The target is an ImmA/IrrE family metallo-endopeptidase from Jatrophihabitans.

Target sequence: MTSRSSTRHPLGSTPGIAAPYDPWADLRLNWPHVKVVIERMTGDLLGEVRDDGQVIALRADTSAAQRRCTLTHELVHLERGILDCGPWLQREESLVHAEASLRLIPLASLVEAIRALGGADDPAALAQWLEVDSETLAVRLSRMTSAERRMLRRSLARQAPLWSVA

Starting minibinder, the first template: MKKGKAYRNLLKRYKLLGKLLRERGVEIEEDLEEFLEEVEEELEELGEEELSELTQDYYKSFSSEELKEMMKHLKKAIKKEEQ

All structures and binding outcomes here come from computed models of the complex, not from measurement.

## Variant 1: Glu66Ile/Glu69Leu

Swapped into the template, Glu66Ile/Glu69Leu is predicted to impair binding severely. In helix 4 of the template, Glu66 forms a salt bridge with target Arg91, and Glu69 lies against target Trp88. The variant cannot be placed reliably on the target. Isoleucine cannot pair with a charge, so the missing salt bridge is a plausible cause, although the effects of the two edits cannot be separated.

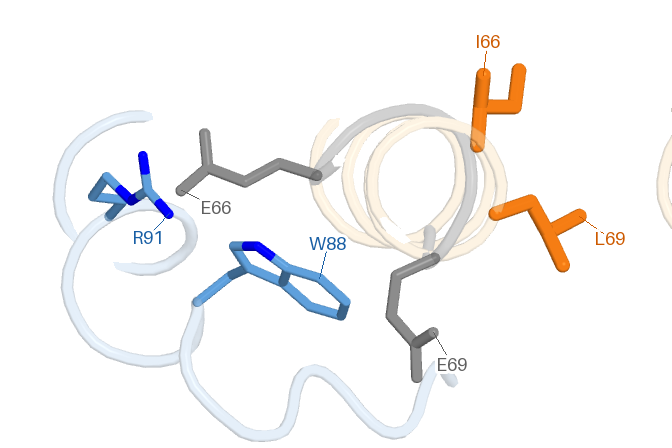
Glu66Ile/Glu69Leu laid onto the template's pose near target Trp88 and Arg91, with old side chains gray, new ones orange and target residues blue. These views use one predicted model apiece and draw its polar contacts as dashes; some don't hold up in repeat predictions, and the text doesn't count them.

## Variant 2: Met70Glu

Met70Glu leaves the binder's predicted hold on the target far looser. Binder Met70, in helix 4, rests against target Trp88, and with glutamate there no dependable binding mode emerges. The likely reason is that a flexible, nonpolar side chain suits the indole ring, whereas a carboxylate is costly to withdraw from water.

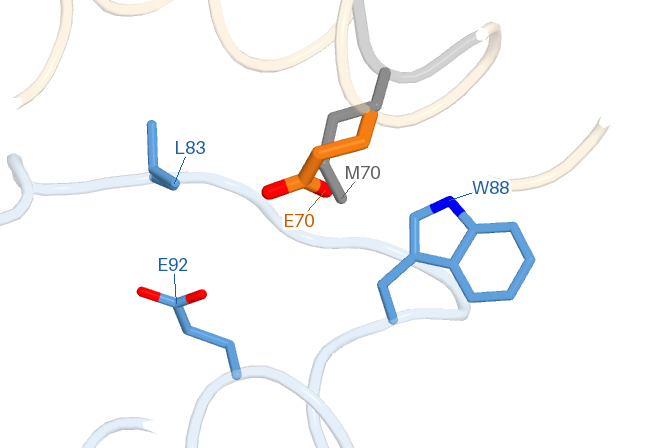
Met70Glu beside target Leu83, Trp88 and Glu92.

## Variant 3: Thr55Gln

The complex formed by the binder bearing Thr55Gln is predicted to be tighter than with the template. Thr55, in binder helix 3, hydrogen-bonds to target Glu99. Glutamine bonds instead to target Arg80 and leans on target Leu95, suggesting that its extra length lets it combine polar and nonpolar contact. The gain comes even though target Glu92 loses its packing with binder Tyr58 and its hydrogen bond with binder Tyr59. This variant becomes the template.

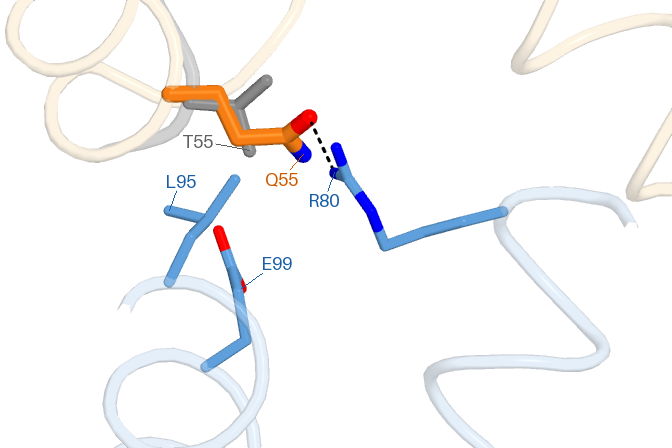
Thr55Gln with target Arg80, Leu95 and Glu99.

## Variant 4: Ala6Trp/Glu66Ser

Introduced into the new template, Ala6Trp/Glu66Ser sharply weakens predicted binding. Ala6, in binder helix 1, only grazes the target stretch from Leu78 to Gly81, while binder Glu66 pairs with target Arg91. The modelled complex is too uncertain to show new contacts. Tryptophan may be too bulky for its site, the loss of the salt bridge may be costly, or both.

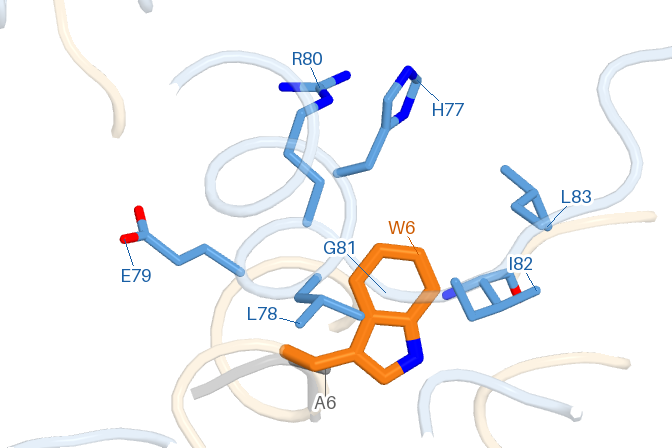
Ala6Trp laid onto the template's pose beside target residues His77 to Leu83.

## Variant 5: Phe62Asp

Phe62Asp leaves the computed grip on the target much weaker. From the loop between binder helices 3 and 4, Phe62 nestles against target Trp88 and Arg91; with aspartate, the binder finds no clear position. A phenyl ring offers a broad surface to both an indole and an arginine side chain. A short carboxylate apparently cannot replace that surface, even with a positive charge nearby.

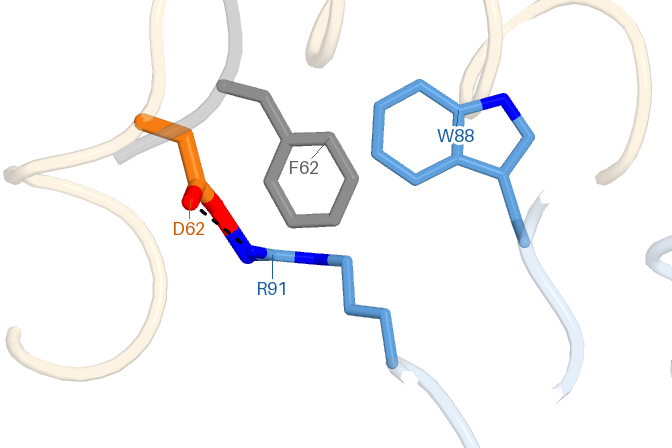
Phe62Asp next to target Trp88 and Arg91.

## Variant 6: Phe62Val/Met70Trp

With Phe62Val/Met70Trp, the complex is expected to be far looser than with the template. Both original binder residues touch target Trp88, and Phe62 also meets target Arg91. No trustworthy arrangement is found for the variant. Since both replacements are hydrophobic, this patch seems to demand a particular shape as well: valine may leave a gap, or tryptophan may crowd its neighbours.

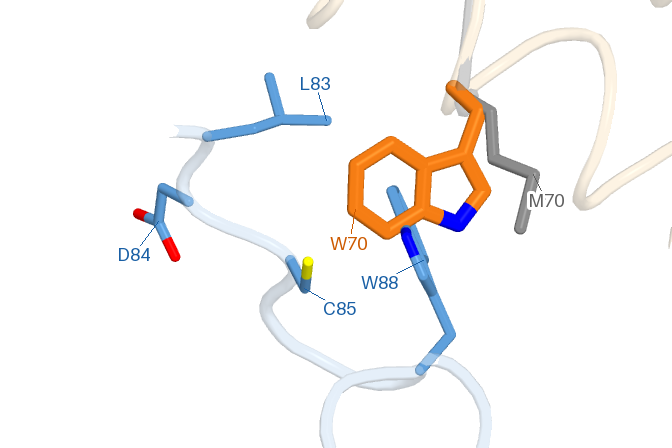
Met70Trp laid onto the template's pose near target Leu83, Asp84, Cys85 and Trp88.

## Variant 7: Arg13Trp/Met70Val

Placed in the template, Arg13Trp/Met70Val greatly impairs modelled binding. Arg13, in binder helix 1, forms a salt bridge with target Glu92. It also lies along target Arg80, despite their like charges, and hydrogen-bonds to that residue's backbone. The variant's placement is unresolved. Tryptophan cannot keep the salt bridge, and valine may fall short of target Trp88, so either edit could be responsible.

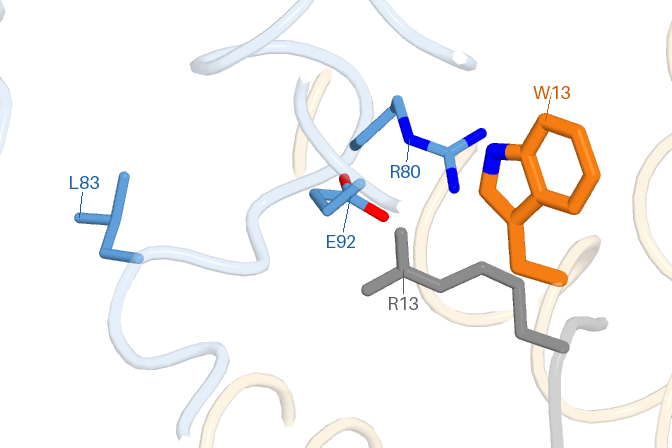
Arg13Trp with target Arg80, Leu83 and Glu92.

## Variant 8: Tyr58Phe/Leu74Ile

Tyr58Phe/Leu74Ile leaves the predicted hold looser than the template's. Tyr58, in binder helix 3, sits against target Arg91 and Leu95 and hydrogen-bonds to the side chain and backbone of target Glu92. Phenylalanine keeps the packing but, lacking the hydroxyl, loses the bonds. At binder position 74, isoleucine only brushes target Leu83, which leucine contacts fully. Either loss could explain the decline, which a new contact between binder Lys5 and target Asn30 does not offset.

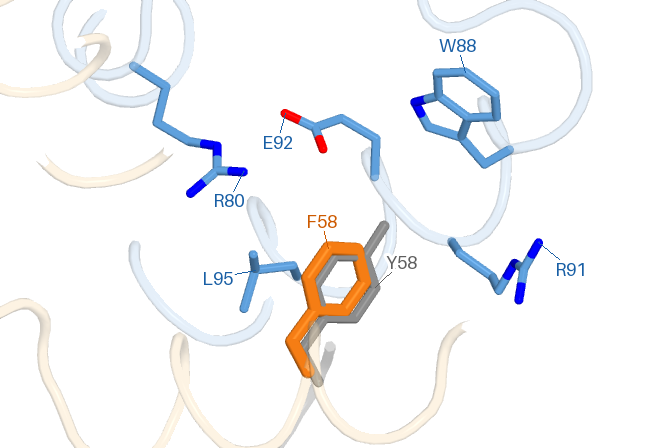
Tyr58Phe among target Arg80, Trp88, Arg91, Glu92 and Leu95.

## Variant 9: Leu10Thr/Leu74Phe

The complex carrying Leu10Thr/Leu74Phe is computed to be much looser. In the template, Leu10 makes only glancing contact with target Arg80, and Leu74 rests on target Leu83. The variant has no well-defined bound position, so its contacts offer no explanation. Threonine might unsettle binder helix 1, or the rigid phenyl ring might fit poorly against target Leu83.

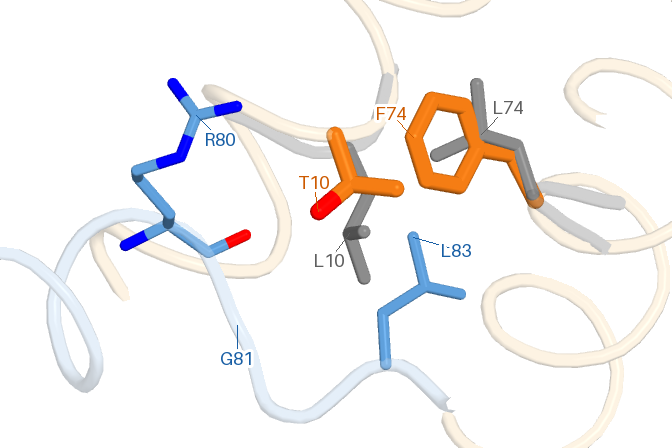
Leu10Thr/Leu74Phe laid onto the template's pose with target Arg80, Gly81 and Leu83.

## Variant 10: Tyr58Gln

Swapped into the template, Tyr58Gln is predicted to weaken binding greatly. Glutamine still touches target Leu95 but gives up tyrosine's contact with target Arg91 and its hydrogen bonds to target Glu92. The disturbance spreads along helix 3: binder Leu54 parts from target Leu95 and Glu99, and binder Gln55 loses its bond to target Arg80. Binder Asn9 gains a bond to the backbone of target Glu79, which does not compensate. The milder decline of the variant containing Tyr58Phe suggests that the aromatic ring itself helps seat this helix.

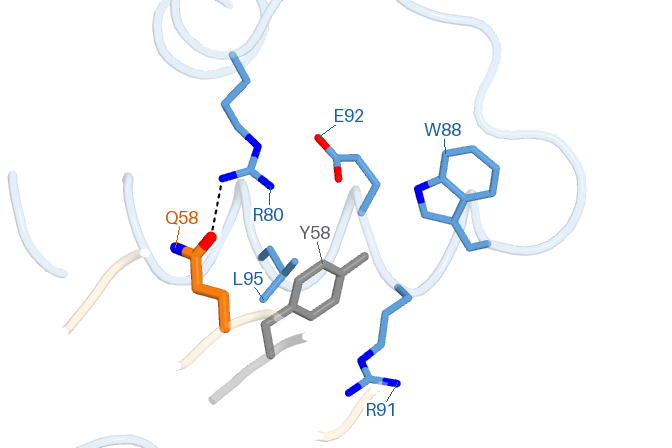
Tyr58Gln among target Arg80, Trp88, Arg91, Glu92 and Leu95.

## Variant 11: Lys80Tyr

Lys80Tyr leaves the modelled hold about as it was. Lys80, in binder helix 4, forms a salt bridge with target Asp52, and tyrosine replaces it with a hydrogen bond to the same residue. A neutral donor appears to serve this carboxylate about as well as a charged one. The template keeps lysine.

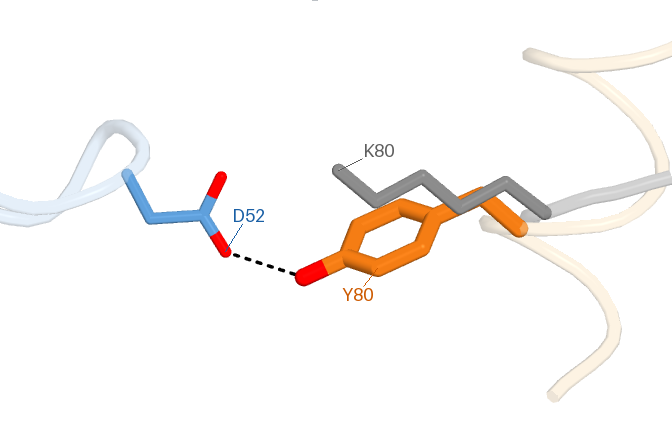
Lys80Tyr beside target Asp52.

## Variant 12: Ala6Pro

The binder bearing Ala6Pro is predicted to form a tighter complex than the template does. Where alanine merely skims target Leu78 to Gly81, proline settles against target Trp31. Neighbouring binder Lys5 also gains packing and a salt bridge with target Glu79. Proline's compact ring often associates well with aromatic side chains, and its position early in helix 1 probably limits the usual cost of proline in a helix. The edit joins Thr55Gln in the template.

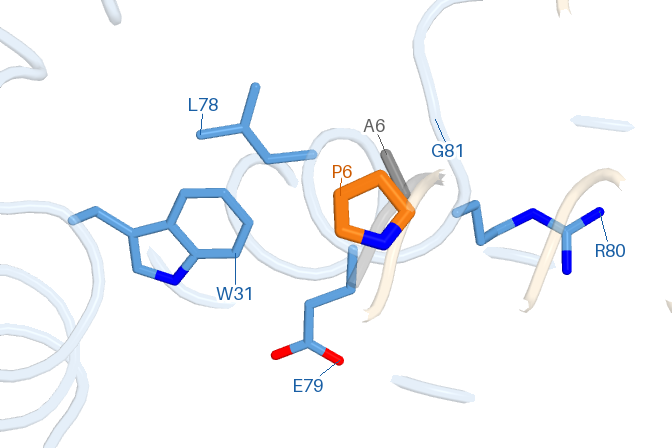
Ala6Pro with target Trp31 and Leu78 to Gly81.

## Variant 13: Leu32Met

Introduced into this template, Leu32Met does not appreciably alter predicted binding. Position 32 lies in binder helix 2, where neither side chain makes lasting contact with the target. The salt bridge between binder Lys5 and target Glu79 disappears, which suggests that it contributes little. The edit is not carried forward.

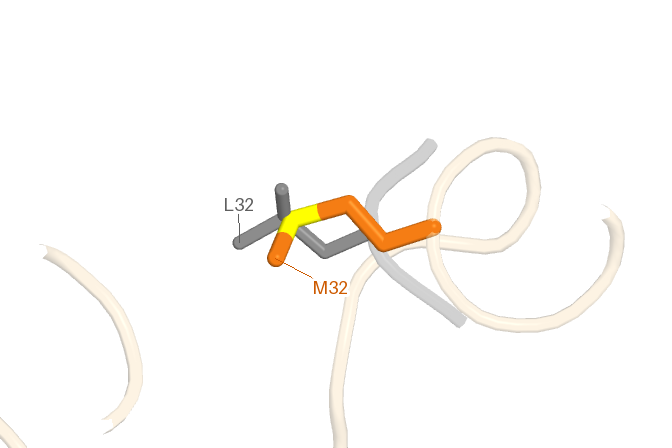
Leu32Met, with no target residue close enough to be drawn.

## Variant 14: Lys5Glu/Met70Leu

Lys5Glu/Met70Leu loosens the binder's expected hold on the target. Binder residue 5 still touches target Glu79, but a salt bridge gives way to neighbouring negative charges. Leucine at binder position 70 preserves the contact with target Trp88. Farther along helix 4, however, His73 loses its hydrogen bond to the backbone of target Asp84, and binder Lys80 its salt bridge with target Asp52. Charge repulsion, a small shift of helix 4, or both may account for the result.

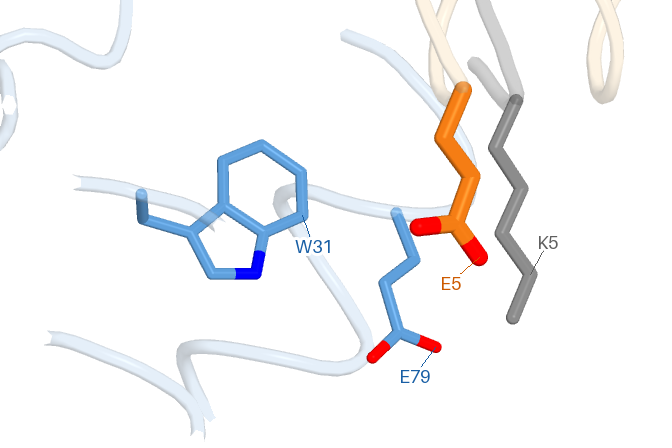
Lys5Glu near target Trp31 and Glu79.

## Variant 15: Phe62Arg

The complex formed with Phe62Arg is predicted to be far looser than with the template. Once binder Phe62 no longer covers target Trp88 and Arg91, the model again gives no credible docking. Arginine is large, but it lacks the phenyl ring and would bring a positive charge near target Arg91. Since aspartate also fares badly, loss of the ring is the simpler explanation.

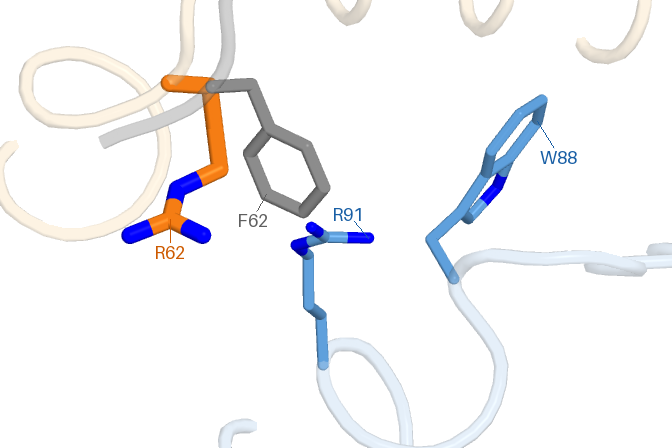
Phe62Arg next to target Trp88 and Arg91.

## Variant 16: Lys12Arg/Leu17Val

Placed in the template, Lys12Arg/Leu17Val boosts predicted binding. Both positions lie in binder helix 1, and neither engages the target consistently before or after the edits. Elsewhere, binder Gln55 ceases to rest on target Leu95. The contacts do not explain the gain, and neither edit can be credited alone. Both are carried forward.

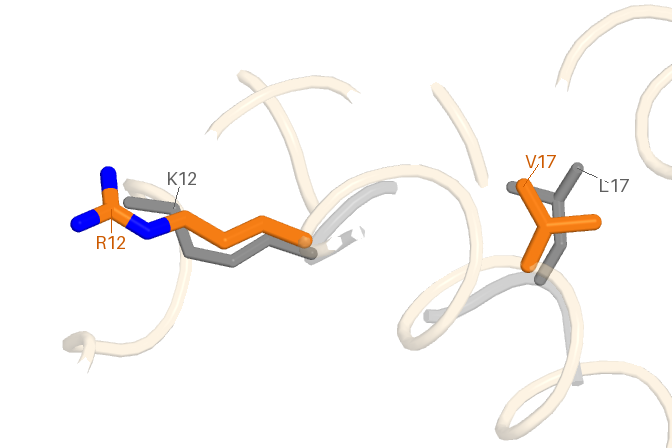
Lys12Arg/Leu17Val, with no target residue near enough to be drawn.

## The resulting design

The best design combines Ala6Pro/Lys12Arg/Leu17Val/Thr55Gln. It is predicted to bind far better than the starting minibinder, and its interface is modelled with confidence.

Final sequence: MKKGKPYRNLLRRYKLVGKLLRERGVEIEEDLEEFLEEVEEELEELGEEELSELQQDYYKSFSSEELKEMMKHLKKAIKKEEQ

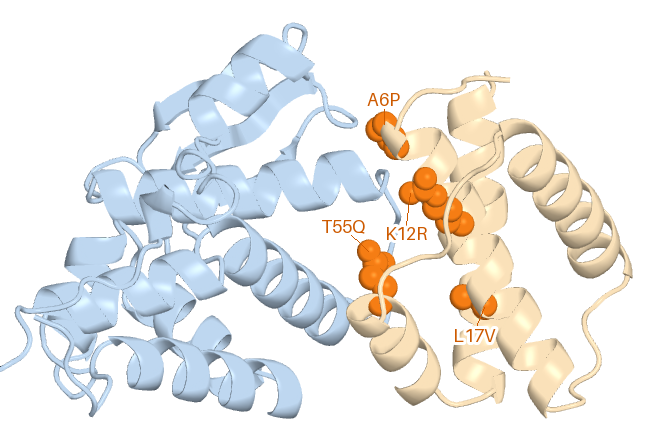
The whole final complex, with the target pale blue, the binder pale orange and the side chains that differ from the start as orange spheres.

## What the target favors

The predictions favor a binder that covers target Trp88, Arg91 and Leu95 with well-fitted aromatic and nonpolar side chains. The clearest evidence comes from single edits at binder Tyr58, Phe62 and Met70, where every charged or smaller polar replacement costs a great deal of predicted binding. Tyrosine at position 58 also supplies hydrogen bonds to target Glu92. Binder Leu54 and Leu74 extend the nonpolar contact to target Leu95 and Leu83, respectively, though neither is tested alone.

Around this core, the models prefer proline at binder position 6, against target Trp31, and glutamine at position 55, which in the final design hydrogen-bonds to both target Arg80 and Glu99. The salt bridges from binder Arg13 to target Glu92 and from binder Glu66 to target Arg91 seem worth keeping, although the evidence comes only from paired edits. Binder position 80 accepts either lysine or tyrosine opposite target Asp52, and binder Arg12 and Val17 are favored as a pair without steady contact of their own.

The predictions argue against removing the rings at binder positions 58 and 62, and against a carboxylate at position 70. More tentatively, they disfavor reshaping the nonpolar side chains at positions 70 and 74, adding great bulk at position 6, or setting a negative charge opposite target Glu79.